# Side-chain changes in a minibinder against Alg14

The target was the oligosaccharide biosynthesis protein Alg14 from Sphingomonadaceae.

Target sequence: MRVLLVASAGGHWIELHRLRAAFVGADCQFVSTSKGMTPPLGDREVLEIADTARDSAWAMAPTLLGLLRVFRAFDPDLVVSTGAAPGALALMIAKMFGARTIWIDSIANSETLSLSGRLVKPFADLRITQWHHLADENPSLRYLGQIL

Starting binder sequence: MARVYIEYEGLPPFYVDVEDNGGAYVEKNDLVYIIFVRKEDGKVYYLVIVFDKDMNITDKIYEAEVEQ

Predicted complex (target, then binder):
Amino acid sequence: MRVLLVASAGGHWIELHRLRAAFVGADCQFVSTSKGMTPPLGDREVLEIADTARDSAWAMAPTLLGLLRVFRAFDPDLVVSTGAAPGALALMIAKMFGARTIWIDSIANSETLSLSGRLVKPFADLRITQWHHLADENPSLRYLGQIL
Amino acid sequence: MARVYIEYEGLPPFYVDVEDNGGAYVEKNDLVYIIFVRKEDGKVYYLVIVFDKDMNITDKIYEAEVEQ
Repeated sequence: MRVLLVASAGGHWIELHRLRAAFVGADCQFVSTSKGMTPPLGDREVLEIADTARDSAWAMAPTLLGLLRVFRAFDPDLVVSTGAAPGALALMIAKMFGARTIWIDSIANSETLSLSGRLVKPFADLRITQWHHLADENPSLRYLGQIL
Repeated sequence: MARVYIEYEGLPPFYVDVEDNGGAYVEKNDLVYIIFVRKEDGKVYYLVIVFDKDMNITDKIYEAEVEQ
């Protein structure tokens, strides 16, 4: 199974890296908004895409184009993201390509689901929170303990 | 280490040993299983995500005894 794993730099990337054990044996393509990242597993180099967090809202076009190139080259069966806006965009694109989608909301969002996590609801086949009480309160979420 | 019991739609059940706060990837009977295990407040939780040929997703959350 081809798995595309997308995260913004920093904490989102660290969280994605910690999940790597669940994908050992899959064909993984990792995507980051940071340059020069070491792949958490597998032989594929980490691909860099533009970070939407540094620009105006309309500046999502470079991120979109970068992701479209990745999707055309890799053709994933499953897309997984730990955040943030670039990850949400990846899930939206995944539905157009017929891929399955998993969103794993950041550990930082202990009181409510993140904005990106709420926005991806129509595009995520599974939305996972790292806080048990959030999943208890919302039957559309699944619980995945603290990664950190 | 947790031992996760997998039972899906009348297929023969099986076990997967997974590190505490870890995960596993299993391909069996033309299905794909993605497994996460987490330990919280002395309890062990696991989430099993199953992909069949139609890419349907199923998840399960169980309390399990910790294996030594």

All structures and outcomes described here were predicted by computation rather than measured.

## Round 1

The binder's Pro13, a loop residue without steady target contact, was changed to Ser, and Val32, which lay against target Met1, to Thr. Bearing these substitutions, the binder was predicted to bind with about unchanged strength, and neither was kept. Threonine still met Met1, probably because it resembles valine in shape.

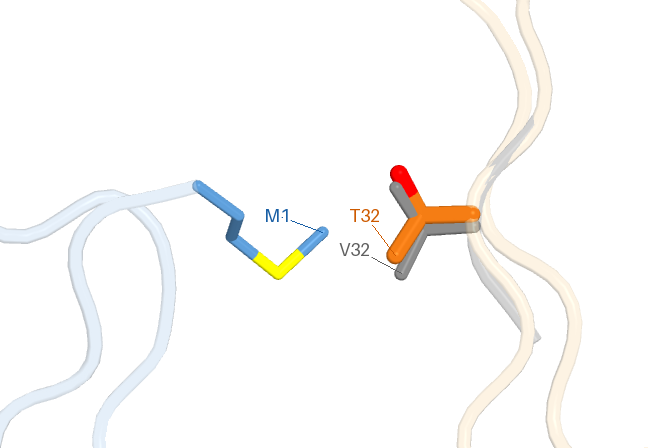
Val32 to Thr beside target Met1, with the old side chain gray, the new one orange and the target blue. Each close-up shows one of several predicted models, with close polar atoms joined by dashes; the text counts only contacts that most of the models share.

## Round 2

Binder Tyr25, which covered target Met1 and Phe23 through Ala26, became Arg, while Ile57, against target Asp125, became Met. With these changes introduced, predicted affinity fell sharply. No reliable complex emerged, so the cause was uncertain, although arginine may have replaced the broad aromatic ring poorly.

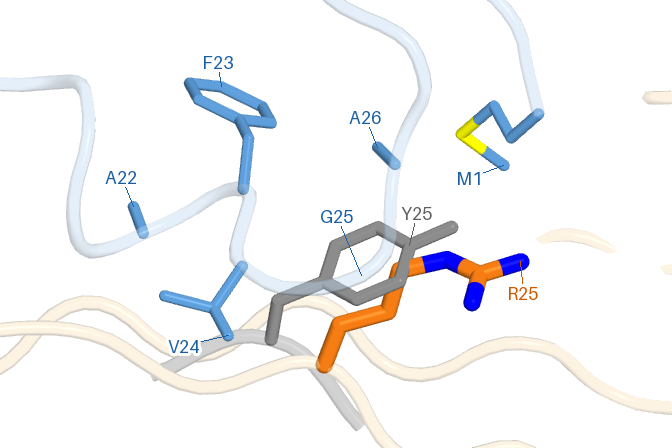
Tyr25 to Arg near target Met1 and Ala22 through Ala26.

## Round 3

Ile57 to Met, at the binder's contact with target Asp125, was next paired with Ala24 to Lys, which grazed target Ala21 and Ala22. The pair was a predicted gain for binding and was carried forward. Lys24 remained peripheral, whereas Met57 reached target Arg100 and Leu126 as well as Asp125. Methionine's longer, flexible chain offered a plausible explanation, though neither change was tested alone.

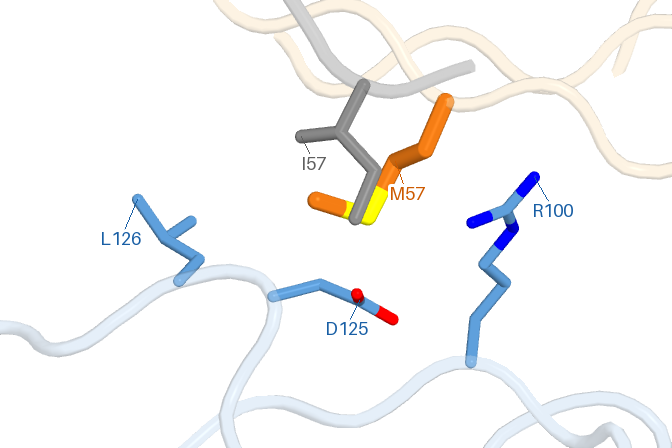
Ile57 to Met with target Arg100, Asp125 and Leu126.

## Round 4

Binder Met57, touching target Arg100, Asp125 and Leu126, became Leu, and Ile35, marginally near target Ala22, became Met. In this variant, the modelled association was weaker than in the best design so far. Leu57 retained only Asp125, suggesting that branched side chains lacked the necessary reach. Binder Asp59 also lost its salt bridge to target Arg142, although binder Asn56 gained a hydrogen bond to target Arg100.

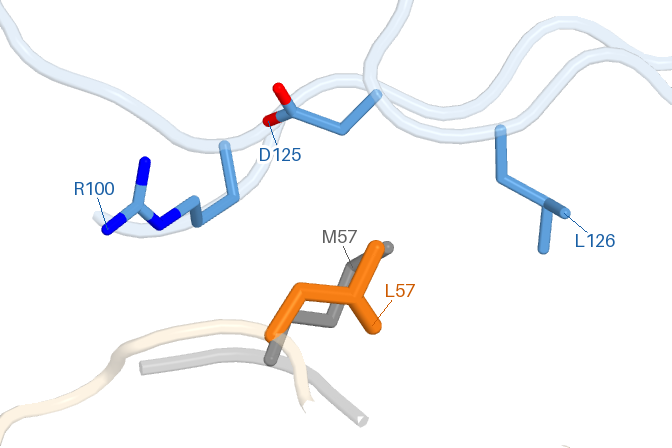
Met57 to Leu with target Arg100, Asp125 and Leu126.

## Round 5

Binder Phe36, nestled among target Leu19, Ala22, Phe23 and Leu144, became Tyr, and Leu47, against target Ile128 and Leu144, became Lys. The variant was expected to bind far less avidly than the best design so far. Its placement was uncertain, but burying a hydroxyl or a charge against this nonpolar surface would probably be costly.

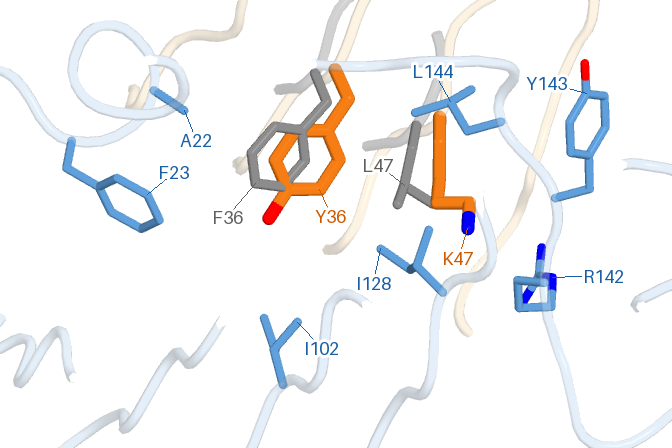
Phe36 to Tyr and Leu47 to Lys, laid onto the earlier design's pose, near target Ala22, Phe23, Ile128 and Leu144.

## Round 6

On the binder's third strand, Tyr25, lying over target Phe23 through Ala26, became Trp, and Glu27, which brushed target Met1, became Met. Bearing both substitutions, the binder was predicted to bind much less strongly. Without a dependable model of the complex, the added bulk could not be distinguished from the lost charge as a cause.

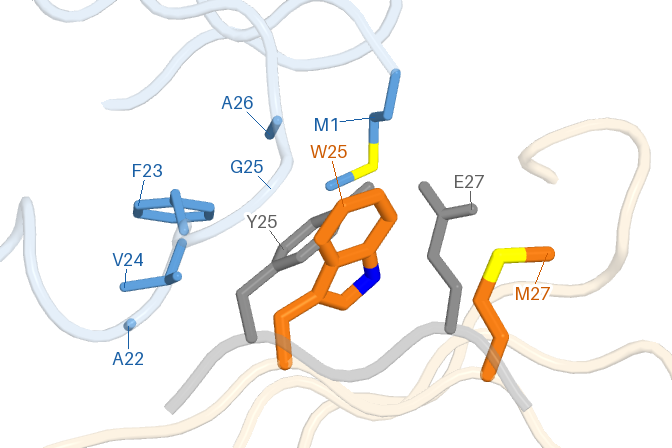
Tyr25 to Trp and Glu27 to Met near target Met1 and Ala22 through Ala26.

## Round 7

Binder Gly23, scarcely reaching target Ala21 and Ala22, and binder Ile34, resting on target Met1 and Phe23, both became Met. With these changes introduced, computed affinity dropped steeply. The binder could not be placed with confidence; one or both methionines may have crowded the target helix.

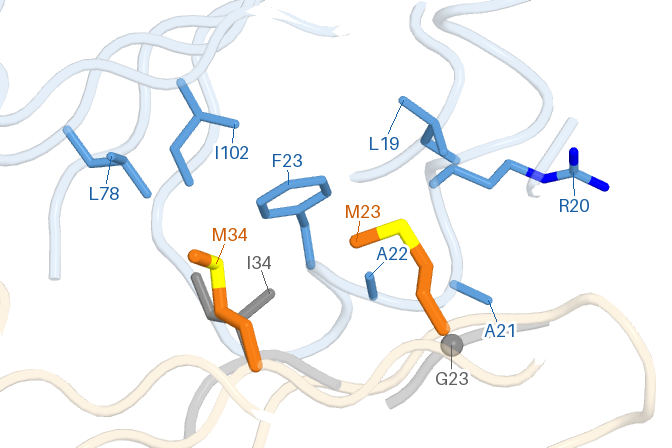
Gly23 to Met and Ile34 to Met, laid onto the earlier design's pose, near target Leu19 through Phe23.

## Round 8

Binder Gly23, at the fringe of target Ala21 and Ala22, became Ala, and Val48, without steady target contact, became Leu. The pair was a predicted gain for binding and was retained.

Ala23 now packed against both target alanines, suggesting that a methyl group filled a shallow gap where methionine might not fit. Binder Glu27 gained a hydrogen bond to the target Met1 backbone, and binder Phe36 and Met57 reached target Ile147 and Ile102, respectively, while some other contacts lapsed. An indirect contribution from Leu48 remained possible.

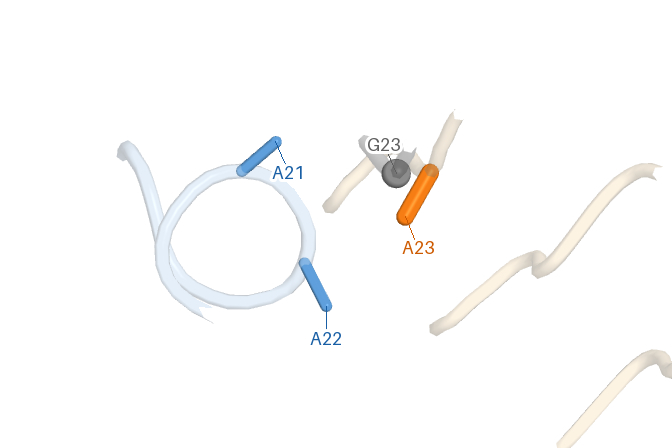
Gly23 to Ala beside target Ala21 and Ala22.

## Round 9

The binder received Tyr25 to Arg, replacing the ring over target Phe23 through Ala26, and Thr58 to Ala, at a position without lasting target contact. In this variant, the predicted association was far weaker than in the best design so far. As in round 2, no trustworthy arrangement emerged, casting suspicion on the shared arginine.

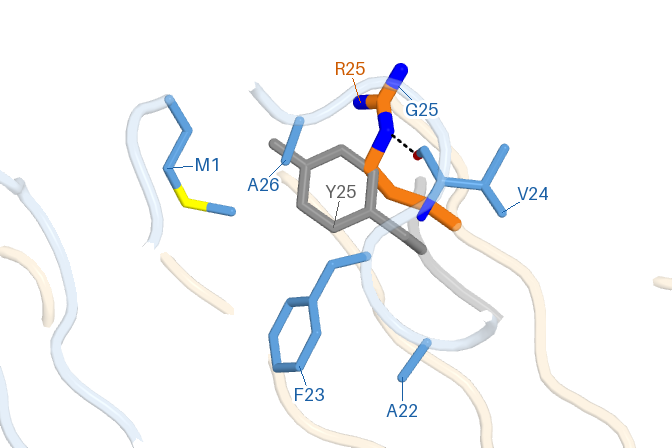
Tyr25 to Arg with target Met1 and Ala22 through Ala26.

## Round 10

Binder Tyr15, which had no stable target contact, became Phe, while Tyr25, spanning target Phe23 through Ala26, again became Arg. The variant was expected to bind much less avidly than the best design so far. Arg25 touched Phe23 and Ala26 but missed Val24 and Gly25, suggesting that a narrow chain covered this target loop less well than a ring.

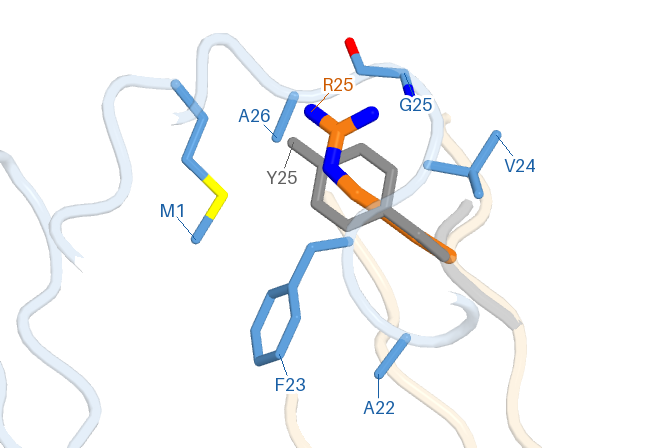
Tyr25 to Arg beside target residues Ala22 through Ala26.

## Round 11

Binder Tyr46, which grazed target Leu144, became Val, alongside Tyr25 to Arg at the contact with target Phe23 through Ala26. Bearing these substitutions, the binder was predicted to bind less strongly. Arginine again missed target Val24 and Gly25. Binder Glu40 regained a hydrogen bond to target Tyr143, which may have softened the loss.

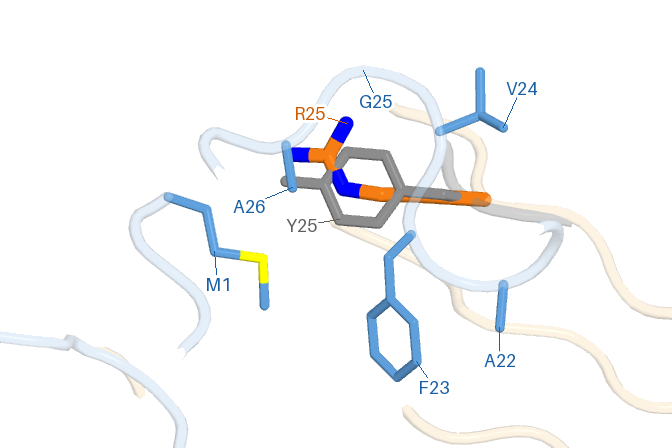
Tyr25 to Arg near target Phe23, Val24, Gly25 and Ala26.

## Round 12

Binder Tyr8, a loop residue with no persistent target contact, became Phe, and Tyr25, against target Phe23 through Ala26, became Arg. With both introduced, modelled affinity fell greatly. Arg25 formed a hydrogen bond to the target Gly25 backbone, but this apparently could not compensate for reduced packing. As in rounds 10 and 11, binder Glu27 lost its hydrogen bond to target Met1.

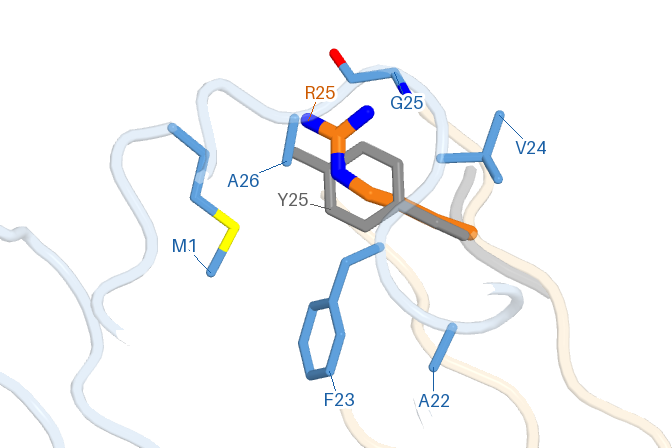
Tyr25 to Arg with target Gly25 and its neighbours.

## Round 13

Binder Ile61, which rested on target Leu144, became Asp, together with Tyr25 to Arg over target Phe23 through Ala26. The combination was a large predicted loss for binding. No convincing complex was obtained. Placing a carboxylate beside leucine may have compounded the removal of the ring.

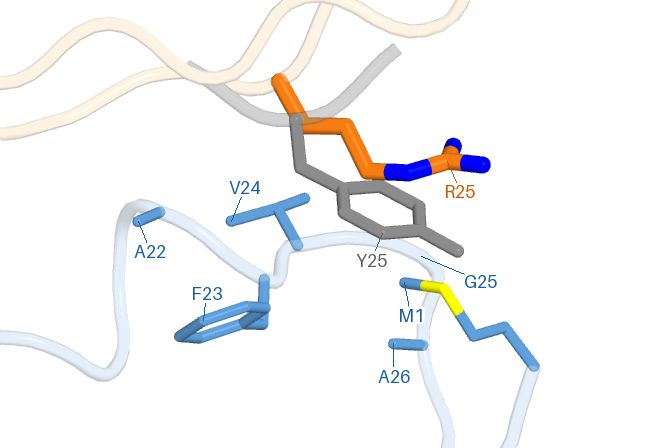
Tyr25 to Arg alongside target Met1 and Ala22 through Ala26.

## Round 14

Binder Lys24, skimming target Ala21 and Ala22, became Leu, and binder Asp59 became Pro. The aspartate had touched target Leu126 and held target Arg142 through a salt bridge and a backbone hydrogen bond. In this variant, the computed association was far weaker than in the best design so far. Leu24 stayed peripheral, while Pro59 kept only the Leu126 contact. Proline has neither a charge nor a backbone amide hydrogen, which probably explained the loss of both links to Arg142.

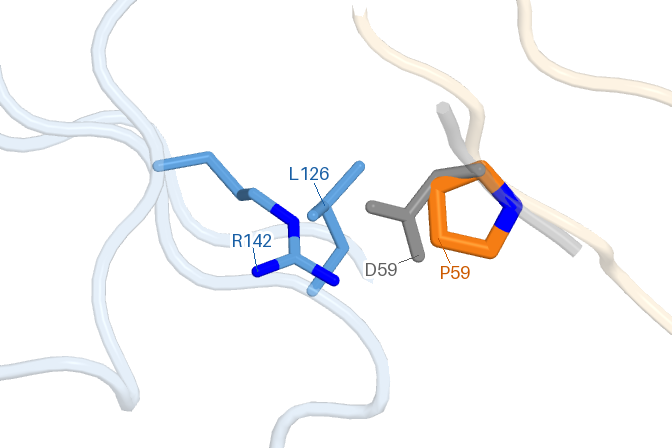
Asp59 to Pro with target Leu126 and Arg142.

## Round 15

Binder Tyr45, lightly touching target Leu144, became Gln, and Met55, packed against target Met1, Asp77 and Arg100, became His. The variant was expected to bind less avidly than the best design so far. His55 preserved a backbone hydrogen bond to Arg100 but lost the packing, perhaps because a rigid, polar ring could not follow the surface as methionine had.

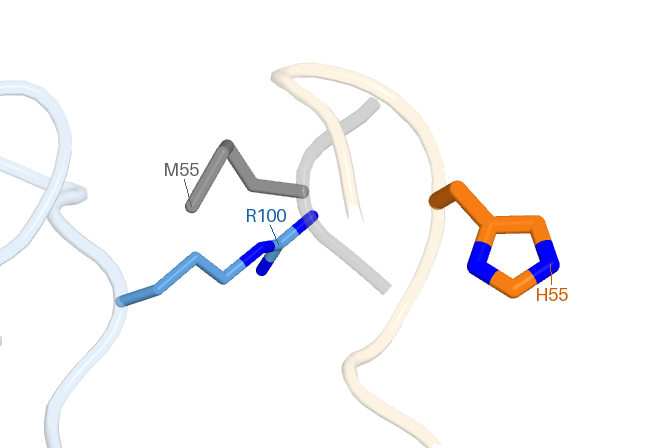
Met55 to His beside target Arg100, with the old binder laid onto the new pose.

## Round 16

Binder Lys24, at the margin of target Ala21 and Ala22, became Arg, and Ile49, against target Leu126, became Leu. Bearing these substitutions, the binder was predicted to bind far less strongly. Both positions kept their contacts, leaving the size of the loss unexplained. Binder Glu27, Phe36 and Asp59 lost contacts with target Met1, Leu19 and Leu126, respectively, possibly reflecting a shifted fit.

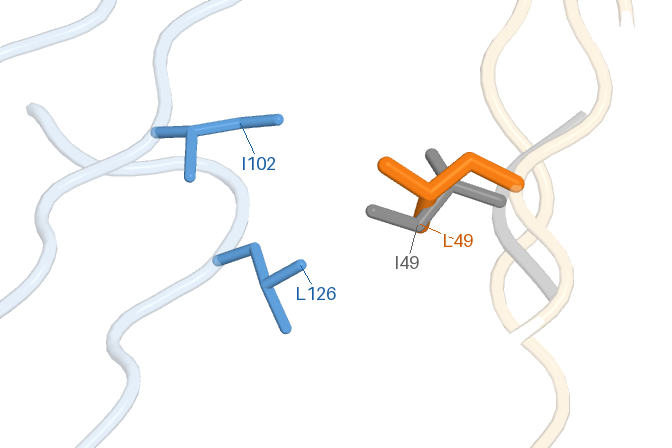
Ile49 to Leu near target Ile102 and Leu126.

## Round 17

Binder Phe51, seated among target Met1, Leu78 and Arg100, became Leu, and Tyr46, just reaching target Leu144, became His. With these changes introduced, predicted affinity declined sharply. The binding geometry was unresolved, although the smaller leucine might have underfilled the space left by the ring.

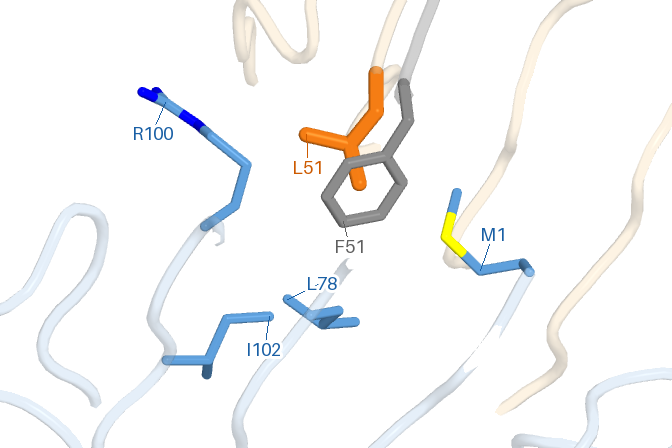
Phe51 to Leu among target Met1, Leu78, Arg100 and Ile102.

## Round 18

Binder Tyr25, covering target Phe23 through Ala26, became Trp, and Tyr46, brushing target Leu144, became Met. The pair was a large computed loss for binding. Trp25 kept the tyrosine's contacts and added target Met1, but binder Ala23, Glu27 and Phe36 lost their links to target Ala21, Met1 and Leu19, respectively. The larger ring may have displaced its neighbours, although other contacts formed and Met46, now without steady target contact, could have contributed.

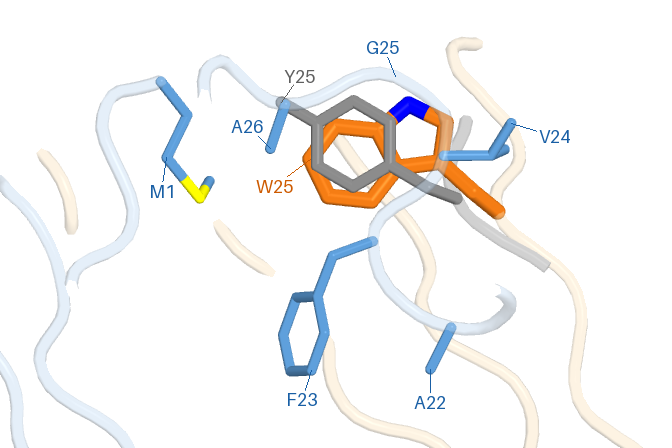
Tyr25 to Trp with target Met1 and Ala22 through Ala26.

## Round 19

Binder Tyr45, in glancing contact with target Leu144, became Lys, and Phe51, against target Met1, Leu78 and Arg100, again became Leu. In this variant, the predicted association was weaker than in the best design so far. Leu51 no longer reached Leu78, consistent with an underfilled site, and binder Asp59 lost its backbone hydrogen bond to target Arg142.

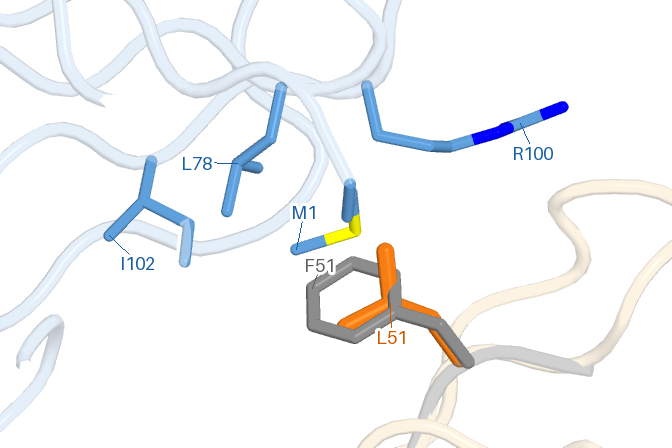
Phe51 to Leu beside target Met1, Leu78, Arg100 and Ile102.

## The final design and the target's preferences

The best design overall came from round 8 and carried Gly23 to Ala, Ala24 to Lys, Val48 to Leu and Ile57 to Met. It was predicted to bind far better than the starting design, with a confidently modelled interface.

Final binder sequence: MARVYIEYEGLPPFYVDVEDNGAKYVEKNDLVYIIFVRKEDGKVYYLLIVFDKDMNMTDKIYEAEVEQ

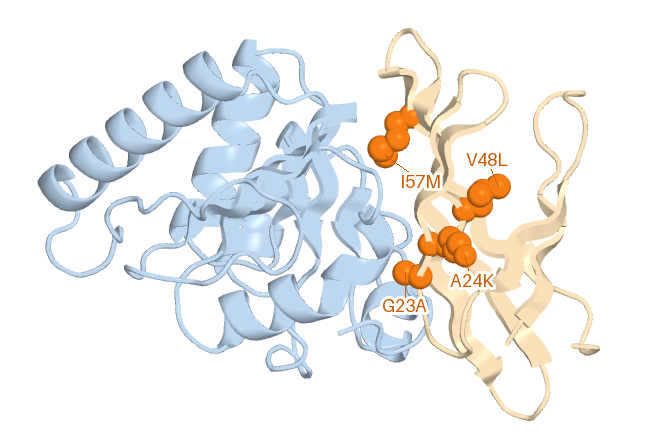
The final complex, with the target pale blue, the binder pale orange and side chains differing from the start as orange spheres.

The predictions favored a largely nonpolar face built from the binder's strands. Against the target helix and its following loop, they favored a small Ala23 opposite target Ala21 and Ala22, the ring of Tyr25 across target Phe23 through Ala26, and hydrophobic Ile34 and Phe36. Around target Arg100, they favored the binder's aromatic Phe51 and long, flexible Met55 and Met57. Binder Ile49 covered target Leu126, and binder Leu47 and Ile61 met target Leu144. Polar anchors joined binder Asp59 to target Arg142, binder Glu27 to the target Met1 backbone, and the binder Met55 backbone to target Arg100.

Because changes came in pairs, individual preferences remained inferences. The most consistent warning was against Arg or Trp at binder position 25. The predictions also disfavored designs with methionines at 23 and 34, added polarity at 36, 47 or 61, histidine at 55, proline at 59, or leucine at 49, 51 or 57. Even among hydrophobic side chains, they appeared to favor a particular reach and shape at each site.